Q: A tyrosine sits on a loop of the target, the 4-fold beta flower domain-containing protein from a Chloroflexota bacterium, in a site rich in acidic residues. The binder is a nanobody, numbered sequentially.

The target: MAKKKRKERPGYIWNTYGDWCATLVDGHIWDLRGNWIGWIDENRDVYKADGEWIGTLSRDMRILRKRTARSRALQEHIPETPPKPELPARATLPPSFAELTYSEIDVLEEDPQAFQRISDLKKDMD

The starting binder: QVQLVETGGGLVQAGGSLRLSCAASGNIFSIYEMGWFRQAPGKQRELVAAITRRGRAFYADSVKGRFTISRDNTKGSVYLQMNSLKPEDTAVYYCAAARRIYGPDEYDYWGRGTQVTVSS

This is the structural model for those sequences.
């Protein structure tokens, strides 16, 4: 009897070099050791566990931001840490990535420790 | 704080090559994105090439395929190999550094520039 007919496939988050950096399940982001490290919203904006925005998840599953993007205030509404899902032990092969232009930064390529870094940003008080 | 010193400019005939070097002094060179800019008389300064902290290069359309930017983090240097030079490449070339990973991009540190003159 199949109890899991609506099982979400994991998404693999990459950098442009083709490294598997994180796993996306049901809008939540898990590091390769299975720790919850962040989430995406309905606009595919990526937030760290402390609420810092770091970029937008592209269709080819990289975290990109415009070079001119300004820092945002910390997101005040941080979701509860979800129960740990079943996570893959290995990624698939990376896709073919669109070419980056000068206006785009691959966040995990340029800052591999982005999710681990403690934010020094302030919450929006306005 | 970083100080930037460009070398390698000069006079060259069209079709020739030059290699510009920029020596960076100061702490931790590896945290800077580096760029080469140029300014011809009567024109605005323009980006020629940039290289990120991790080595990803970007080029202006006018130089793509002819110029190559590179960096050596051990030496604290950035280079611009300029091949197939044209008279339109005549300008003062500036090395620049930007400290920030994200946010509005202005280059914080600039060299004095080196003259490149390409004769027809």
């Amino acid at each position: 009897m199949a109890k899991k007919k609506r099982k979400e496939r994991p998404g693999y988050i990459w950098n442009t070099y083709g490294d598997w950096c994180a796993t996306l399940v049901d809008g939540h982001i898990w590091d390769l050791r299975g720790n919850w490290i962040g989430w995406i919203d309905e606009n595919r904006d990526v937030y760290k566990a402390d609420g810092e925005w770091i970029g937008t998840l592209s269709r080819d599953m990289r975290i990109l931001r415009k070079r001119t993007a300004r820092s945002r205030a910390l997101q005040e509404h941080i979701p509860e840490t979800p129960p740990k899902p079943e996570l893959p032990a290995r990624a698939t092969l990376p896709p073919s990535f669109a070419e980056l232009t000068y206006s785009e930064i691959d966040v995990l390529e340029e800052d591999p420790q982005a999710f681990q870094r403690i934010s020094d940003l302030k919450k929006d008080m306005d | 704080q970083v100080q930037l010193v460009e070398t390698g400019g000069g006079l060259v005939q069209a079709g020739g090559s030059l290699r510009l070097s920029c020596a960076a002094s100061g702490n931790i060179f590896s945290i800077y994105e580096m760029g080469w800019f140029r300014q011809a008389p009567g024109k605005q300064r323009e980006l020629v090439a940039a290289i990120t902290r991790r080595g990803r290069a970007f080029y202006a359309d006018s130089v793509k395929g002819r110029f190559t930017i590179s960096r050596d983090n051990t030496k604290g240097s950035v280079y611009l190999q300029m091949n197939s030079l044209k008279p339109e490449d005549t300008a003062v070339y500036y090395c620049a550094a930007a400290r920030r990973i994200y946010g509005p991009d202005e280059y914080d540190y600039w060299g004095r520039g080196t003259q490149v003159t390409v004769s027809s």

How do they meet?

A: That tyrosine, target Tyr102, rests against binder Leu47, Ala50 and Phe58. Binder Glu33 and Asp105 form salt bridges with target Arg67, while CDR2 reaches target Glu109 and Glu110. All structures and outcomes here are computed predictions, unconfirmed by experiment.

Q: What happens when binder Tyr32 goes to Trp, Ala57 to Lys and Ile101 to Gly?

A: A large predicted loss. Only Ile101 had a steady contact, with target Asp111, and the mutant cannot be placed reliably, so the cause is unclear.

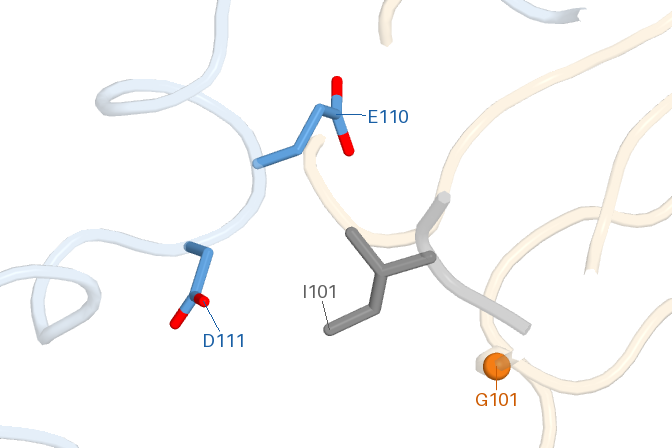
Ile101 to Gly, overlaid on the earlier pose, with the old side chain gray, the new residue orange and target Glu110 and Asp111 blue. Dashes in these pictures mark polar contacts in a single prediction; a bond that most other predictions lack is treated as absent in the text.

Q: And Thr52 to Arg with Arg56 to Tyr?

A: This ranks higher and becomes the best design so far. In CDR2, position 52 trades a hydrogen bond to target Glu110 for bonds to the backbone of target Tyr102 and Glu104, despite the like charge of target Arg67 nearby. Position 56 gives up its salt bridge to target Glu109, stays against Thr16 and Leu100, and bonds to the Leu100 backbone. Binder Glu33 and Tyr107 also gain hydrogen bonds to target Tyr102. Reaching the backbone may be what helps, though neither mutation can be credited alone.

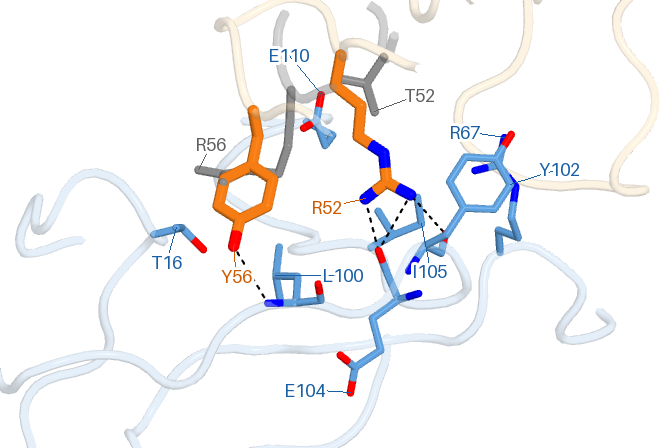
Thr52 to Arg and Arg56 to Tyr, with target Leu100, Tyr102 and Glu104.

Q: From there, Phe58 to Leu and Pro104 to Ile?

A: The rank is about level. Leucine keeps the ring's contacts with target Leu100, Thr101 and Tyr102. In CDR3, Ile104 lies against target Arg67 and bonds to its backbone, but binder Asp105 loses its salt bridge there, perhaps offsetting this. Neither mutation is kept.

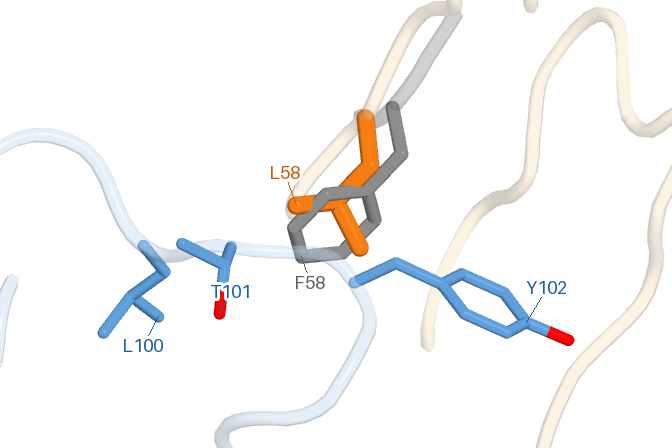
Phe58 to Leu beside target Leu100, Thr101 and Tyr102.

Q: What about Phe58 to Tyr with Ile101 to Val?

A: It ranks far lower. Tyr58 touches the same target residues, while the shorter Val101 keeps target Glu110 and loses Asp111. These small differences do not explain so large a drop.

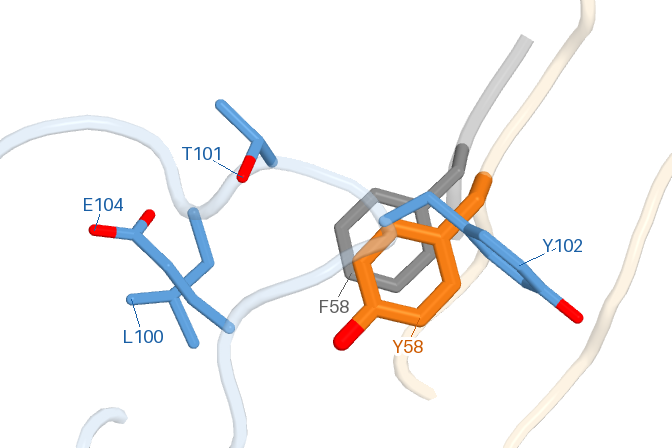
Phe58 to Tyr beside target Leu100, Tyr102 and Glu104.

Q: Arg52 to Ser and Tyr56 to Arg?

A: The predicted loss is large. Serine bonds to target Glu110 and arginine regains the Glu109 salt bridge, but both positions lose their bonds to the target backbone, which seem to be worth more.

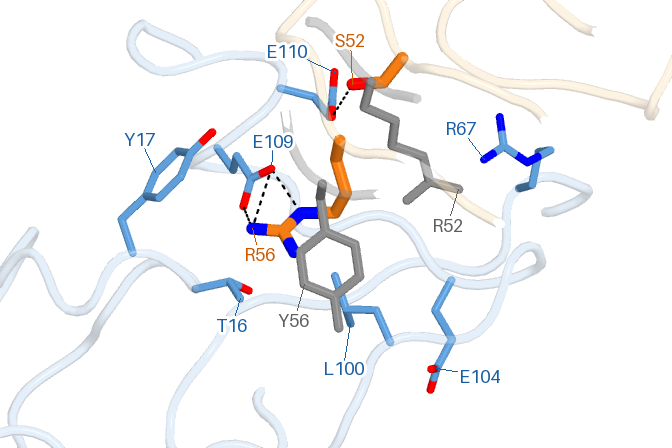
Arg52 to Ser and Tyr56 to Arg, with target Leu100, Glu109 and Glu110.

Q: How do Ala50 to Asn and Tyr56 to Ser fare?

A: They rank far lower, with no dependable pose. Asparagine may crowd target Tyr102 where alanine fits, and serine lacks the ring that covered target Thr16 and Leu100.

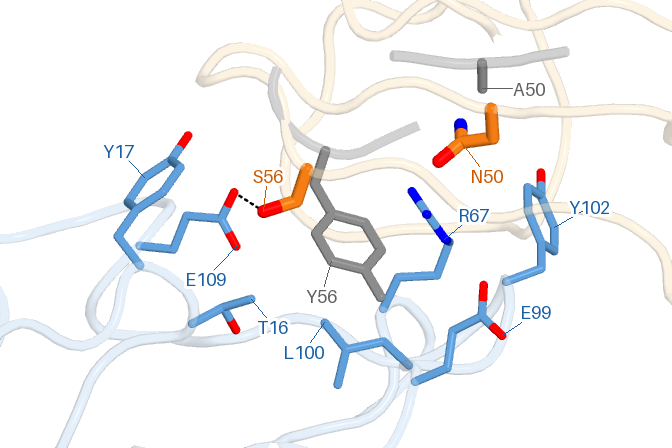
Ala50 to Asn and Tyr56 to Ser, with target Thr16, Leu100 and Tyr102.

Q: Suppose Arg52 goes to Thr, Tyr56 to Arg and Tyr107 to Phe?

A: That gives a large predicted loss, and the binder shifts. The original CDR2 residues return to target Glu110 and Glu109 in place of the backbone bonds. Lacking a hydroxyl, Phe107 only grazes target Tyr102.

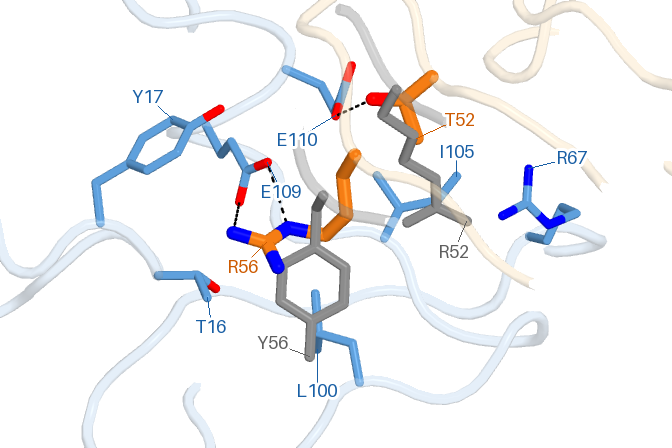
Arg52 to Thr and Tyr56 to Arg, with target Thr16, Glu109 and Glu110.

Q: Glu33 to Asp, Arg52 to Val and Pro104 to Gln?

A: This mutant ranks far lower, and its placement is uncertain. Aspartate may fall short of target Arg67 and Tyr102, and valine's side chain cannot form hydrogen bonds. Pro104 had only brushed target Thr68.

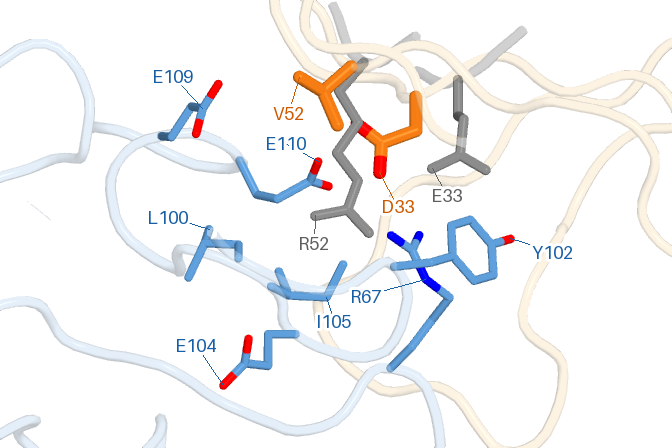
Glu33 to Asp and Arg52 to Val, with target Arg67, Tyr102 and Glu104.

Q: And Arg52 to Glu, Tyr56 to Phe and Gly103 to Val?

A: A large predicted loss, without a trustworthy structure. Glutamate could be repelled by target Glu110, phenylalanine lacks the hydroxyl for bonding to target Leu100, and valine might disturb Gly103's backbone bond with target Arg67.

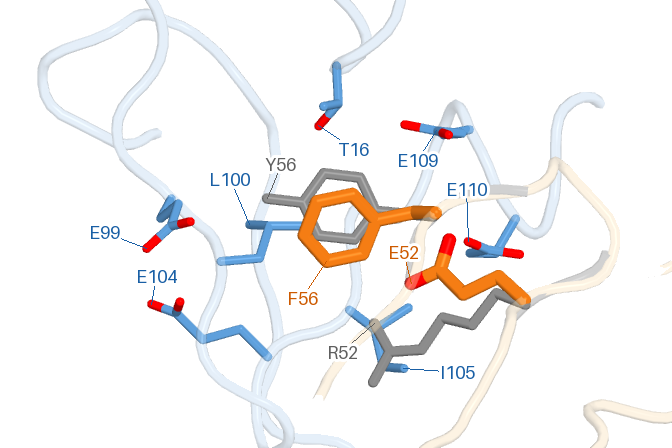
Arg52 to Glu and Tyr56 to Phe, overlaid on the earlier pose near target Leu100 and Glu110.

Q: What of Ala50 to Pro, Arg54 to Asn and Ile101 to Val?

A: They rank far lower and leave the pose unresolved. Arg54 lay along target Tyr17 and formed a salt bridge with Asp19, which neutral asparagine cannot do. Proline might also distort the backbone beside target Tyr102.

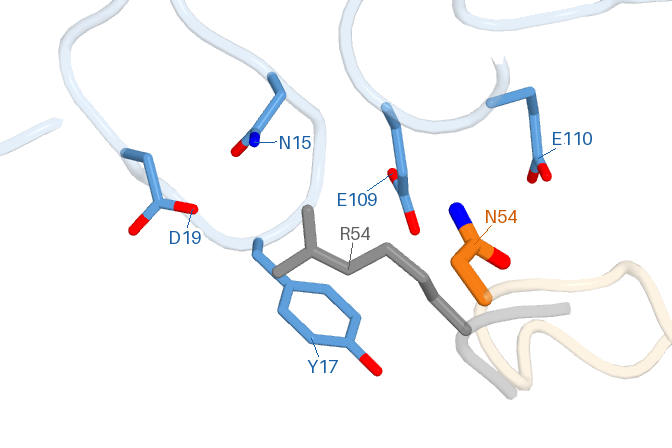
Arg54 to Asn, overlaid on the earlier pose near target Tyr17 and Asp19.

Q: Ala50 to Lys, the binder's own Tyr102 to Phe, and Tyr107 to Arg?

A: The result is a large predicted loss, with no clear placement. Binder Tyr102 had touched target Arg65 and Ile105. The other two positions faced target Tyr102, where long, charged side chains may fit poorly.

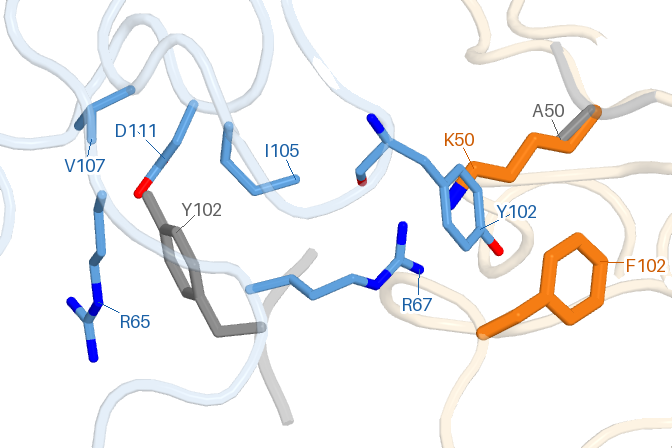
Ala50 to Lys and Tyr102 to Phe, overlaid on the earlier pose near target Arg65, Tyr102 and Ile105.

Q: What if Arg52 goes to Thr and Tyr107 to Phe, leaving Tyr56?

A: It ranks far lower, and the pose is unreliable. Tyr56 apparently cannot make up for removing both Arg52's bonds to the target backbone and Tyr107's bond to target Tyr102.

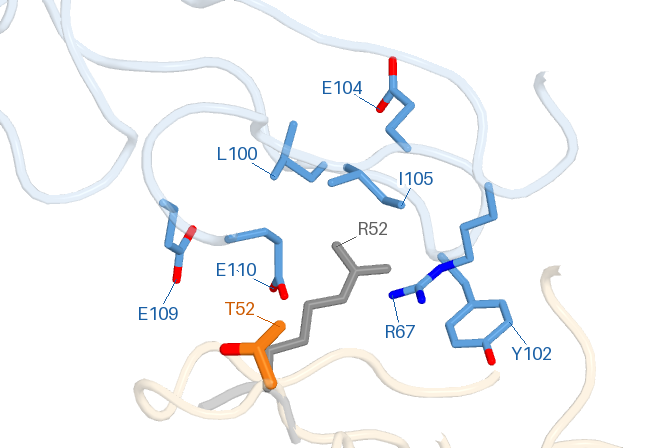
Arg52 to Thr, with target Tyr102, Glu104 and Glu110.

Q: Arg52 to Lys with Arg54 to Met?

A: This brings a large predicted loss and no settled pose. Lysine keeps the charge but donates fewer hydrogen bonds, and methionine cannot form the salt bridge to target Asp19. Either could be responsible.

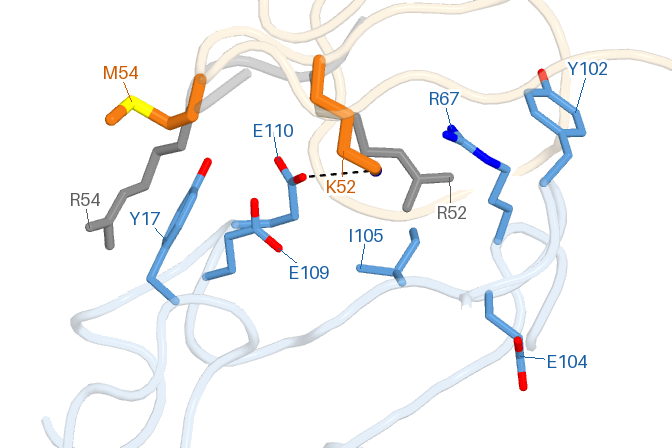
Arg52 to Lys and Arg54 to Met, with target Tyr17, Tyr102 and Glu104.

Q: How about Tyr32 to Trp and binder Tyr102 to Ile?

A: A predicted gain, making this the best design so far. In CDR1, Tyr32 scarcely reached target Glu110, whereas tryptophan covers Ile105, Glu109 and Glu110 and hydrogen-bonds to Glu109. Position 102 leaves target Arg65 and Ile105, only skimming Arg67 and Ala69. Binder Arg53 and Arg100 gain contacts with the acidic helix, though Asp105 loses its salt bridge and Glu33 its bond to target Tyr102. The larger ring plausibly helps, but it also appeared in the first mutant, so context seems to matter.

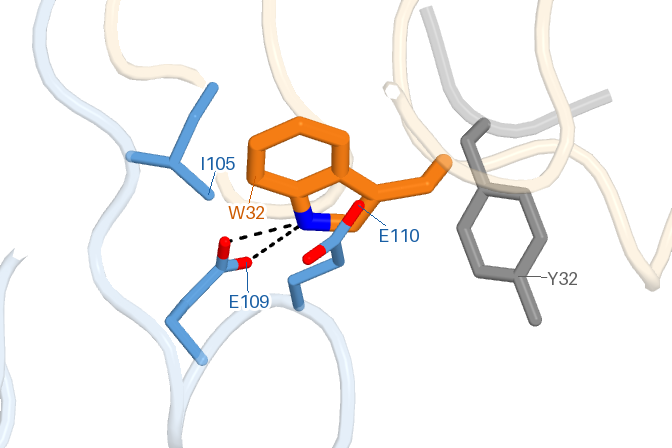
Tyr32 to Trp beside target Ile105, Glu109 and Glu110.

Q: On that design, Ile101 to Gly, Gly103 to Asn and Asp105 to Gly?

A: This ranks higher, and all three are kept. Position 101 loses target Arg65, Arg67 and Ile105 but retains a backbone bond to Glu110. Gly105's backbone bonds to target Arg67, while Asn103 has no steady partner. Binder Pro104 settles against target Ile105 and Glu110, although Trp32 loses Glu109. The glycines may let CDR3 bend into a better fit, a benefit not evident with Gly101 in the first mutant.

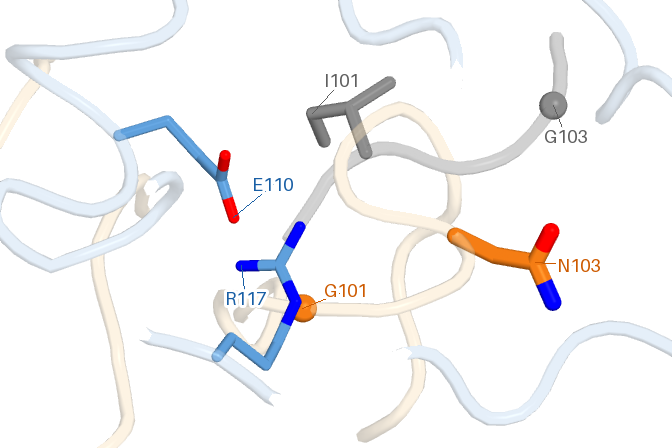
Ile101 to Gly and Gly103 to Asn, with the old binder overlaid on the new pose near target Glu110 and Arg117.

Q: Which design is best overall?

A: The one carrying Trp32, Arg52, Tyr56, Gly101, Ile102, Asn103 and Gly105. It ranks far higher than the start, with a confidently predicted interface.

Its sequence: QVQLVETGGGLVQAGGSLRLSCAASGNIFSIWEMGWFRQAPGKQRELVAAIRRRGYAFYADSVKGRFTISRDNTKGSVYLQMNSLKPEDTAVYYCAAARRGINPGEYDYWGRGTQVTVSS

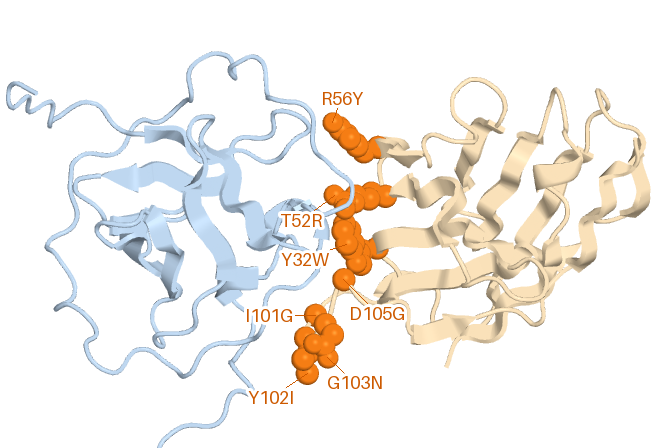
The final complex, with the target pale blue, the binder pale orange and side chains that differ from the start as orange spheres.

Q: So what does this target want from a binder?

A: The predictions favor a CDR2 that grips the target stretch from Leu100 to Glu104: arginine at 52 and tyrosine at 56 for bonds to its backbone, small Ala50, and a hydrophobic residue such as phenylalanine or leucine at 58. They favor binder Glu33 opposite target Arg67 and binder Arg54 opposite target Asp19. Around target Ile105 and Glu110, they favor a broad ring at 32 and a glycine-containing CDR3 that bonds through its backbone. They argue against enlarging position 50, shortening 52, removing the ring at 56 or neutralizing 54, though each preference is inferred from mutations made together.